Mutations in an antibody Fv against a DUF721 domain-containing protein

The starting design was an antibody Fv modelled against a DUF721 domain-containing protein, where it sat across a helical surface and an adjoining loop. The structures and outcomes described here are all computational predictions, and none was tested in the lab.

Target sequence: MLKHSGPKKLKSIIENYALKCMKSKLSKNEIRLILNWRSIVGEEIAECTKPKKISYAQNINSGVLHLVVTNGSKALEIQHMVSLIMEKITIFFGYKAVYGVKIKQESIDYFAV

Starting design: VH: EVQLVQSGAEVKKPGSSVKVSCKASGYTFTEHSIHWVRQAPGQGLEWIGEIYSLDGYTKYNQKFKDRATLTVDKSTSTAYMELSSLRSEDTAVYYCARLIYRNGVLILDVWGQGTLVTVSS VL: DIQMTQSPSSVSASVGDRVTITCKASQSVDNLLAWYQQKPGKSPKLLIYKANNLYSGVPSRFSDSGSGTDFTLTISSLQPEDFATYFCQQGRYQRRTFGGGTKVEIK

Predicted starting complex, target first:
């Protein structure tokens, strides 16, 4: 569904709200990171991960990357690679834009049986 | 081994432009940024700007933003720095350097040999 | 921007001497500082960073210390090849800023 599995809506109304939310919620750093993710971290890591956002505490220009692991069997492996991932991100930005990574697993356990 | 090899010395007149090249080898060019730093005779190091080799994203020292242009050619693993409207105080050695991140510190680990640009009438 | 102030601007020393160079940042850079060595006519070379992390091939007579705003590079027993200019660089913030340099000369 377009928005938290909400009901399907007319294309233009839902798309306009989604675009406004996306534009107002994502910073330049987040957009640049998302667009280049595969090239930053390499194919292996990119195959099973998606960057979602960088969250910031007040008065800090460095944040926490929210990273979704799309293959749950890889979650521990990715967690051990967080230091490497942060190194690549820091080189990419030219400063420590990310000081931590919060890993969330995308569940494949659906009760739709 | 990682190397950065720069173009040769140049003599320029005031008001002209110079374009310095920096050819990288021995590492994956698109995974790093190239930084440009200059050193006037008998002076310290002055940061000009940086370019990330993958997407060409640039940041400039405000002092140079209206006159400096950084570019890359990924196919040749070469970075370029162009400085326009040259003045006599732009006489300096211009360096390119690779940025790395080690043990929590951003450092310039490999430097080109430098390019002397002399601006005189 | 972070200002980096080095002192002294020059020091005269003999082979075997202990040499100390200081670097002060205008605001805290934690312990994220690097030192470079530059010989006449040559490009700078990375020497040491973040509490005695020696770069490849750098002799153990080089050490650094400090955190926050005050930093020190020490050469425990000066050798002939150590006569050079030394620069500090803060590695915390995006813009690369350097100290003014300290020239180590033969007495």
């Amino acid at each position: 569904m377009l928005k938290h599995s909400g009901p399907k809506k007319l294309k233009s109304i839902i798309e306009n709200y989604a675009l406004k939310c996306m534009k107002s919620k994502l910073s330049k750093n987040e957009i640049r990171l998302i667009l280049n993710w595969r090239s930053i971290v390499g194919e292996e890591i990119a195959e099973c991960t998606k960057p979602k956002k960088i969250s910031y505490a007040q008065n800090i220009n460095s944040g926490v990357l929210h990273l979704v692991v799309t293959n749950g069997s890889k979650a521990l492996e990715i967690q051990h690679m967080v230091s490497l991932i942060m190194e690549k991100i820091t080189i990419f930005f030219g400063y420590k834009a990310v000081y931590g990574v919060k890993i969330k697993q995308e569940s494949i356990d659906y009760f739709a049986v | 081994e990682v190397q950065l090899v720069q173009s040769g010395a140049e003599v320029k007149k005031p008001g002209s432009s110079v374009k310095v090249s920096c050819k990288a080898s021995g590492y994956t060019f698109t995974e790093h940024s190239i930084h440009w730093v200059r050193q006037a005779p008998g002076q310290g190091l002055e940061w000009i700007g940086e370019i990330y080799s993958l997407d060409g994203y640039t940041k400039y020292n405000q002092k140079f933003k209206d006159r400096a242009t950084l570019t890359v050619d990924k196919s040749t693993s070469t970075a370029y720095m162009e400085l326009s409207s040259l003045r006599s105080e732009d006489t300096a050695v211009y360096y390119c350097a690779r940025l790395i991140y080690r043990n929590g510190v951003l450092i310039l680990d490999v430097w080109g040999q430098g390019t002397l640009v002399t601006v005189s009438s | 921007d972070i200002q980096m102030t080095q002192s002294p601007s020059s020091v005269s020393a003999s082979v075997g001497d202990r040499v100390t160079i200081t670097c002060k940042a205008s605001q805290s850079v934690d312990n994220l500082l690097a030192w470079y060595q530059q010989k006449p006519g040559k490009s700078p070379k990375l020497l040491i960073y973040k509490a005695n992390n020696l770069y490849s091939g750098v002799p153990s007579r080089f050490s650094d210390s400090g955190s926050g705003t005050d930093f020190t590079l020490t050469i425990s027993s000066l050798q002939p090849e150590d006569f050079a200019t030394y620069f500090c660089q803060q590695g915390r913030y995006q813009r690369r800023t350097f100290g003014g340099g300290t020239k180590v000369e033969i007495k």

Numbering is sequential along each chain and follows no antibody scheme. From CDR-H2, VH Tyr52 lay against target Ile91 and Phe92, and VH Leu54 against target Asn36 and Ser39. Target Arg32 formed a salt bridge with VH Asp55 and rested against VH Tyr57. From CDR-H3, VH Tyr101 covered target Glu87, Thr90 and Ile91 and hydrogen-bonded to target Lys96, while VH Leu99 met target Gly94 and VH Leu106 met target Thr90 and Tyr95. In CDR-L3, VL Gln94 leaned on target Tyr95, and VL Arg96 hydrogen-bonded to the backbone of target Gly94.

1. The binder bearing VH histidine 32 to glycine was predicted to engage the target less tightly than the starting design, which remained the incumbent. This CDR-H1 histidine only grazed target Ile91, yet the variant could not be placed with confidence. So light a contact hardly explains the loss, but glycine may have left the loop more flexible.

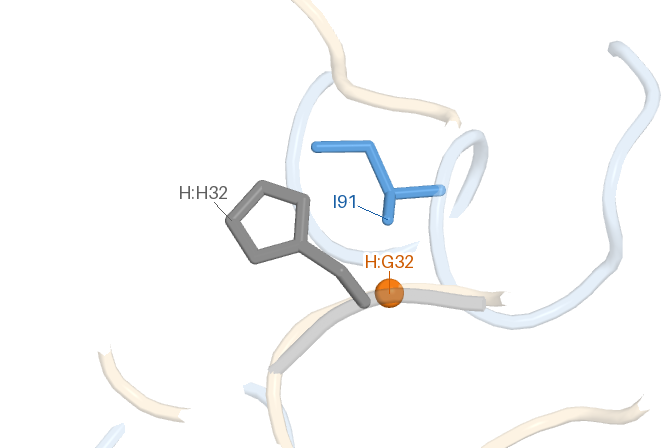
VH histidine 32 to glycine, laid onto the earlier pose near target Ile91, with the old side chain gray, the new one orange and target residues blue. Only one of the repeated predictions is pictured each time, with dashes for its possible hydrogen bonds; the discussion ignores those that don't recur across predictions.

2. VH leucine 54 to histidine yielded a looser binder in the prediction. Leucine had rested on target Asn36 and Ser39, and with histidine no reliable pose emerged. Although those helical residues are polar, a flat, polar ring apparently suited them less than an aliphatic side chain.

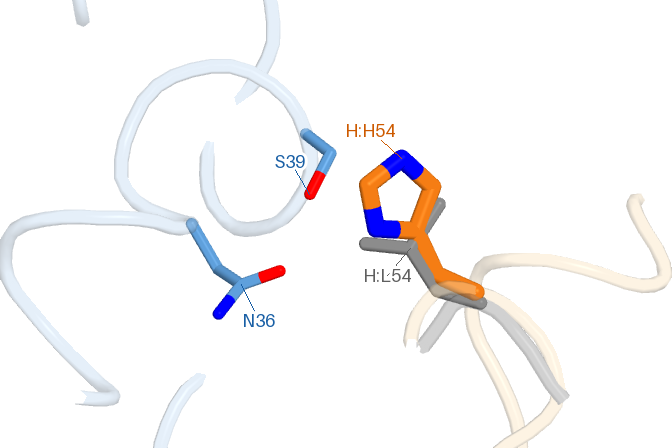
VH leucine 54 to histidine, with target Asn36 and Ser39.

3. For VH glutamate 31 to tryptophan, the computed result was a loss of binding relative to the incumbent. Glutamate had just brushed target Ile91, and the variant's placement was uncertain. The contacts give no clear cause, though either the added bulk or the loss of an acid near a basic target could have contributed.

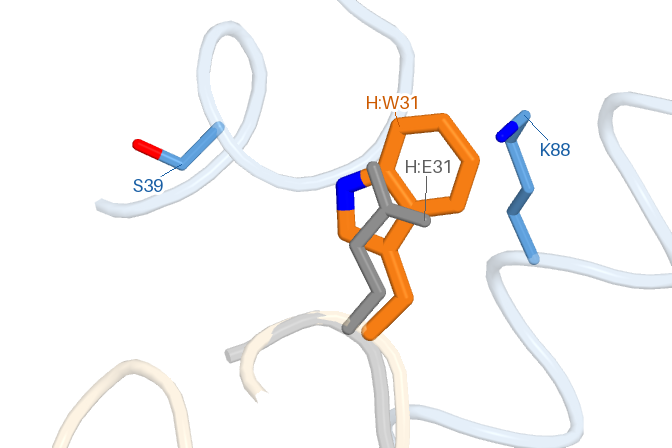
VH glutamate 31 to tryptophan, with target Ser39 and Lys88.

4. With VH tyrosine 57 to serine, the binder was expected to hold the target far less tightly than the incumbent. The ring had lain against target Arg32, and the serine variant had no convincing pose. An aromatic face can support an arginine's long side chain and interact with its positive charge, and serine was probably too small to substitute.

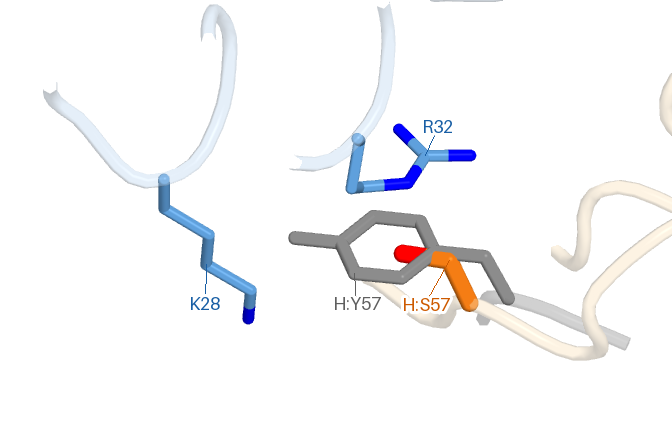
VH tyrosine 57 to serine, with target Lys28 and Arg32.

5. Mutating VH tyrosine 52 to tryptophan gave a weaker predicted binder. Tyrosine had sat on the hydrophobic pair of target Ile91 and Phe92, whereas the tryptophan variant could not be positioned reliably. Both residues are aromatic, so the larger ring system may simply have fitted this spot poorly.

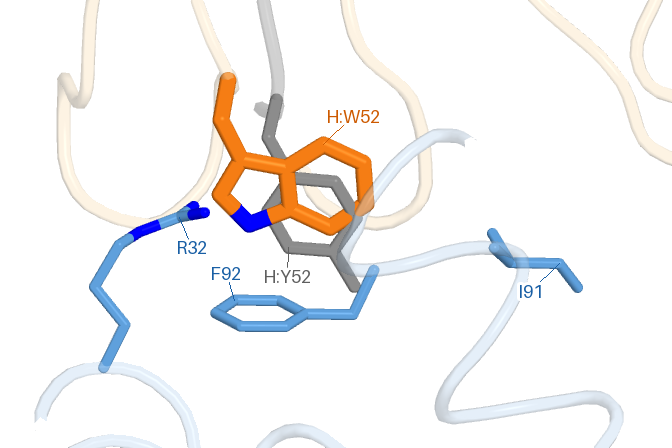
VH tyrosine 52 to tryptophan, with target Arg32, Ile91 and Phe92.

6. Modelled binding for VH aspartate 55 to threonine showed a large loss against the incumbent. Aspartate had formed the salt bridge with target Arg32, and no dependable pose was found after the mutation. Threonine is neutral and branches close to the backbone, so it may have cost both the charge pairing and the local loop shape.

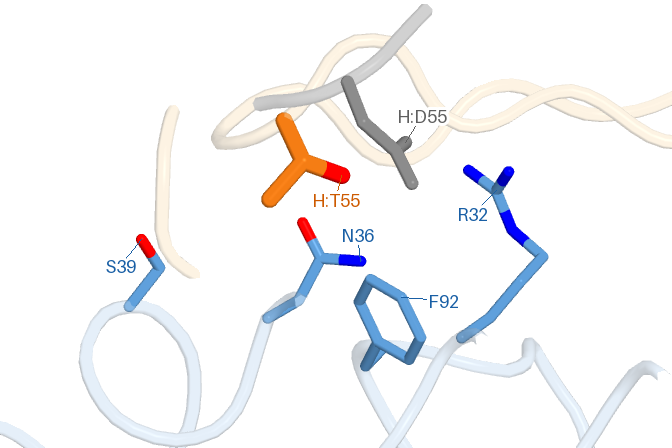
VH aspartate 55 to threonine, with target Arg32, Asn36, Ser39 and Phe92.

7. The binder carrying VH leucine 54 to tryptophan was predicted to engage less tightly than the incumbent. Leucine's fit against target Asn36 and Ser39 gave way to an uncertain placement. Taken with round 2, this suggested that the helix surface accommodated a modest aliphatic group better than either ring.

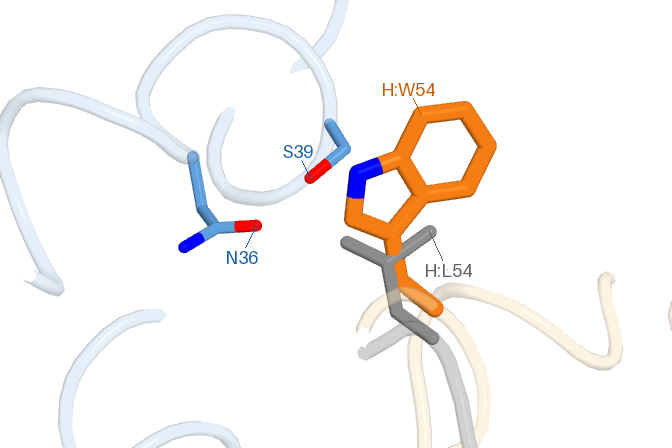
VH leucine 54 to tryptophan, with target Asn36 and Ser39.

8. VH aspartate 55 to arginine produced a far looser binder in the model. The acidic partner of target Arg32 became a long, positive side chain, and the complex had no trustworthy pose. Repulsion is plausible, but neutral threonine also fared very badly, so losing aspartate itself was the likelier common cause.

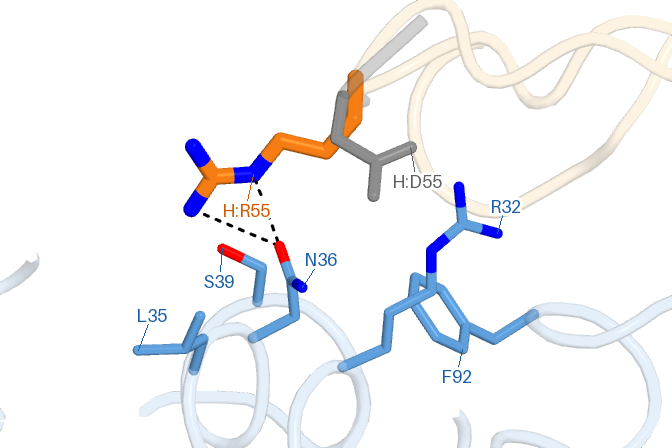
VH aspartate 55 to arginine, with target Arg32, Leu35, Asn36, Ser39 and Phe92.

9. For VL glutamine 94 to glutamate, the result was a gain in predicted binding, and the variant became the incumbent. Both side chains leaned on target Tyr95, so the direct contact did not explain the improvement. The mutation kept nearly the same shape while adding a negative charge.

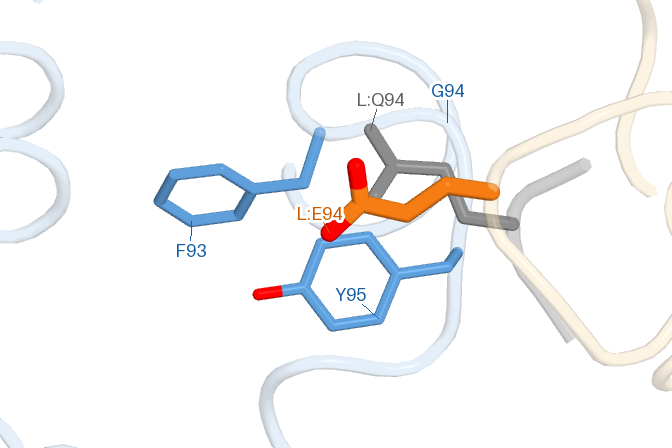
VL glutamine 94 to glutamate, with target Phe93, Gly94 and Tyr95.

10. The binder bearing VL glutamate 94 to arginine was computed to engage about as tightly as the incumbent, so glutamate stayed. Arginine still lay against target Tyr95 and added a hydrogen bond to it, while VH Lys59 lost one it had been making to the backbone of target Phe93. Those changes may have cancelled out. Since opposite charges did similarly well, the gain in round 9 cannot simply be read as a need for negative charge.

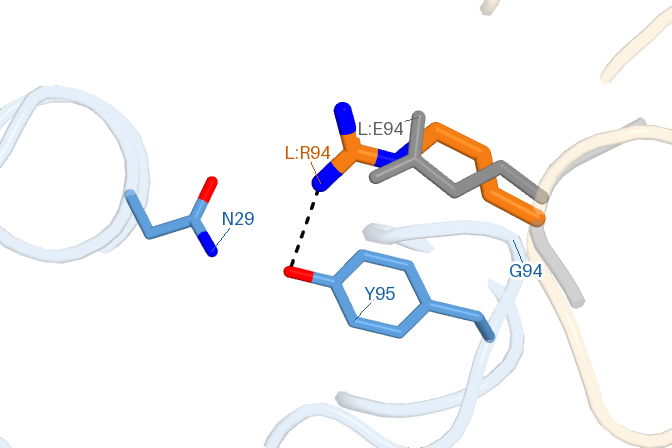
VL glutamate 94 to arginine, with target Asn29, Gly94 and Tyr95.

11. VH tyrosine 101 to phenylalanine yielded a binder roughly equivalent to the incumbent in predicted affinity, and tyrosine was retained. Removing the hydroxyl cost the hydrogen bond to target Lys96, but the ring still covered target Glu87, Thr90 and Ile91. Packing along the helix therefore seemed to be this residue's main contribution.

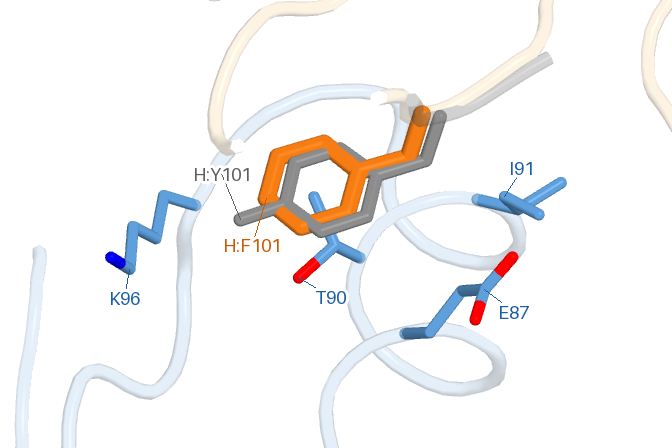
VH tyrosine 101 to phenylalanine, with target Glu87, Thr90, Ile91 and Lys96.

12. Computed binding for VH lysine 59 to phenylalanine fell far below that of the incumbent. Lysine had donated a hydrogen bond to the backbone of target Phe93, and the variant could not be confidently placed. Phenylalanine has no side-chain donor, but round 10 had lost the same bond without a net penalty, so a rigid, nonpolar ring at this polar spot was probably part of the trouble.

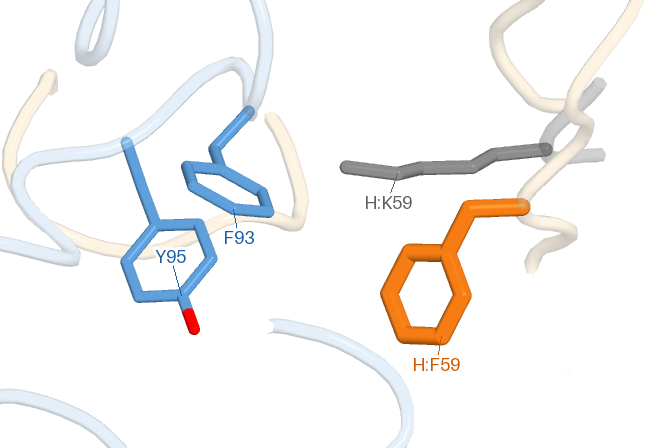
VH lysine 59 to phenylalanine, with target Phe93 and Tyr95.

13. With VL leucine 32 to aspartate, the binder was predicted to engage more tightly than the incumbent, and the mutation was carried forward. This CDR-L1 leucine had made no consistent contact, whereas aspartate lay against target Lys96 and formed a salt bridge with it. That lysine also gained packing from VH Tyr101 and a hydrogen bond from the backbone of VH Gly104. The acid plausibly held it where both chains could reach it.

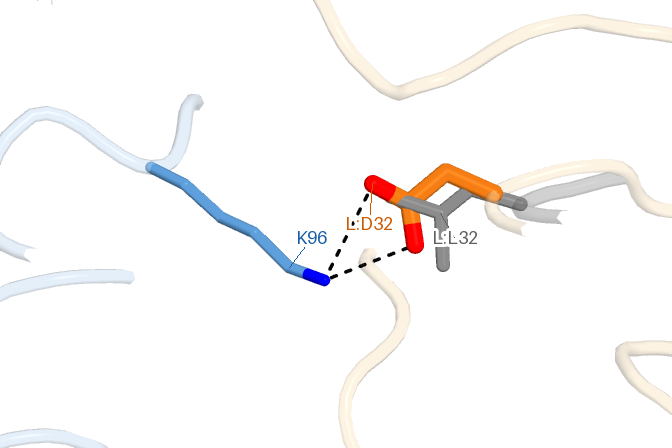
VL leucine 32 to aspartate, with target Lys96.

14. VL aspartate 32 to tyrosine gave a looser modelled binder, and aspartate stayed. Tyrosine only skimmed target Lys96, and the salt bridge disappeared along with the lysine's packing against VH Tyr101 and its bond to VH Gly104. With leucine and tyrosine both behind aspartate, a small acid appeared to suit this position better than a larger neutral group.

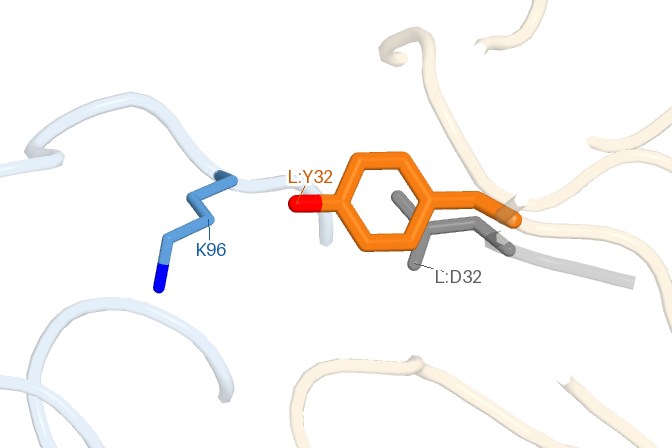
VL aspartate 32 to tyrosine, with target Lys96.

15. For VH leucine 106 to valine, predicted binding improved, and the variant became the incumbent. Leucine had contacted target Thr90, Gly94 and Tyr95; valine exchanged the Tyr95 contact for target Ile91, and the pose shifted. VH Asp55 traded its salt bridge with target Arg32 for a hydrogen bond to target Ser39, while VH Tyr57 gained a hydrogen bond to target Arg32 and packing against target Phe92. Target Lys96 lost its salt bridge with VL Asp32 and its packing against VH Tyr101. The shorter side chain may have let the Fv settle better against the helices, outweighing those losses.

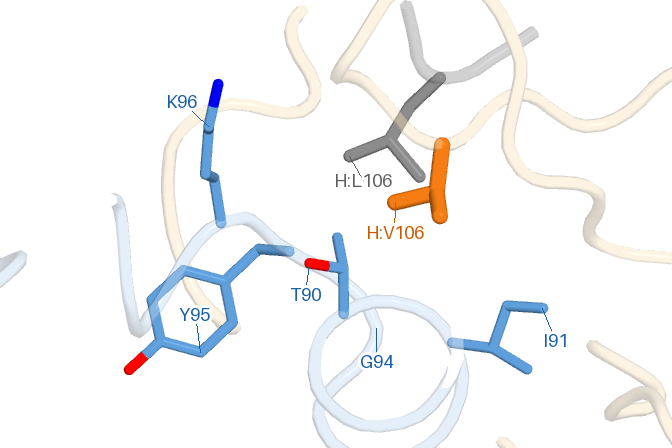
VH leucine 106 to valine, with target Thr90, Ile91, Gly94, Tyr95 and Lys96.

16. The binder bearing VL arginine 92 to leucine was expected to engage far less tightly than the incumbent, so arginine was kept. It had lightly touched target Asn61, Ser62, Tyr95 and Lys96, and leucine brushed only the latter pair. The pose shifted, restoring the salt bridges of VH Asp55 and VL Asp32 and the packing of VH Tyr101 on target Lys96, but removing the contacts that VH Asp55 and VH Tyr57 had gained in round 15. Arginine may have helped maintain the newer pose, although its faint contacts do not account for so large a drop.

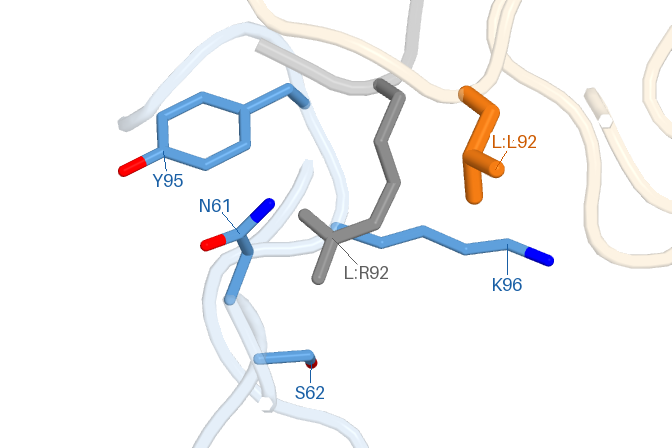
VL arginine 92 to leucine, with target Asn61, Ser62, Tyr95 and Lys96.

The best design of the series combined VL glutamine 94 to glutamate, VL leucine 32 to aspartate and VH leucine 106 to valine. Its predicted binding ranked far above that of the starting design, with moderate confidence in the modelled interface.

Final design: VH: EVQLVQSGAEVKKPGSSVKVSCKASGYTFTEHSIHWVRQAPGQGLEWIGEIYSLDGYTKYNQKFKDRATLTVDKSTSTAYMELSSLRSEDTAVYYCARLIYRNGVVILDVWGQGTLVTVSS VL: DIQMTQSPSSVSASVGDRVTITCKASQSVDNDLAWYQQKPGKSPKLLIYKANNLYSGVPSRFSDSGSGTDFTLTISSLQPEDFATYFCQQGRYERRTFGGGTKVEIK

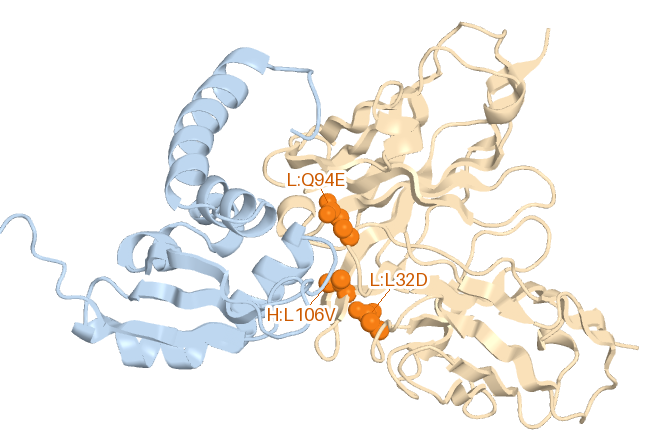
The whole final complex, with the target pale blue, the binder pale orange and the side chains that differ from the start shown as orange spheres.

In that model, VL Glu94 formed a salt bridge with target Arg32 while still leaning on target Tyr95. VH Lys59 kept its bond to the backbone of target Phe93, despite lying near the like charge of target Arg32. VL Tyr93 rested on target Asn61, and VL Arg96 still bonded to the backbone of target Gly94.

Overall, the predictions favored a binder that covered the target's helical patch from Glu87 to Phe92 with well-fitted side chains: tyrosine at VH 52, tyrosine or phenylalanine at VH 101, and a compact valine at VH 106. Around target Arg32 and Ser39, they favored leucine at VH 54, aspartate at VH 55 and tyrosine at VH 57. Near the target's Gly94 to Lys96 loop, they preferred charged residues: lysine at VH 59, aspartate at VL 32, arginine at VL 92, and glutamate or arginine at VL 94. They argued against larger rings at VH 31, 52 or 54, glycine at VH 32, and especially losing the acid at VH 55 or the ring at VH 57, or putting hydrophobic residues at VH 59 or VL 92.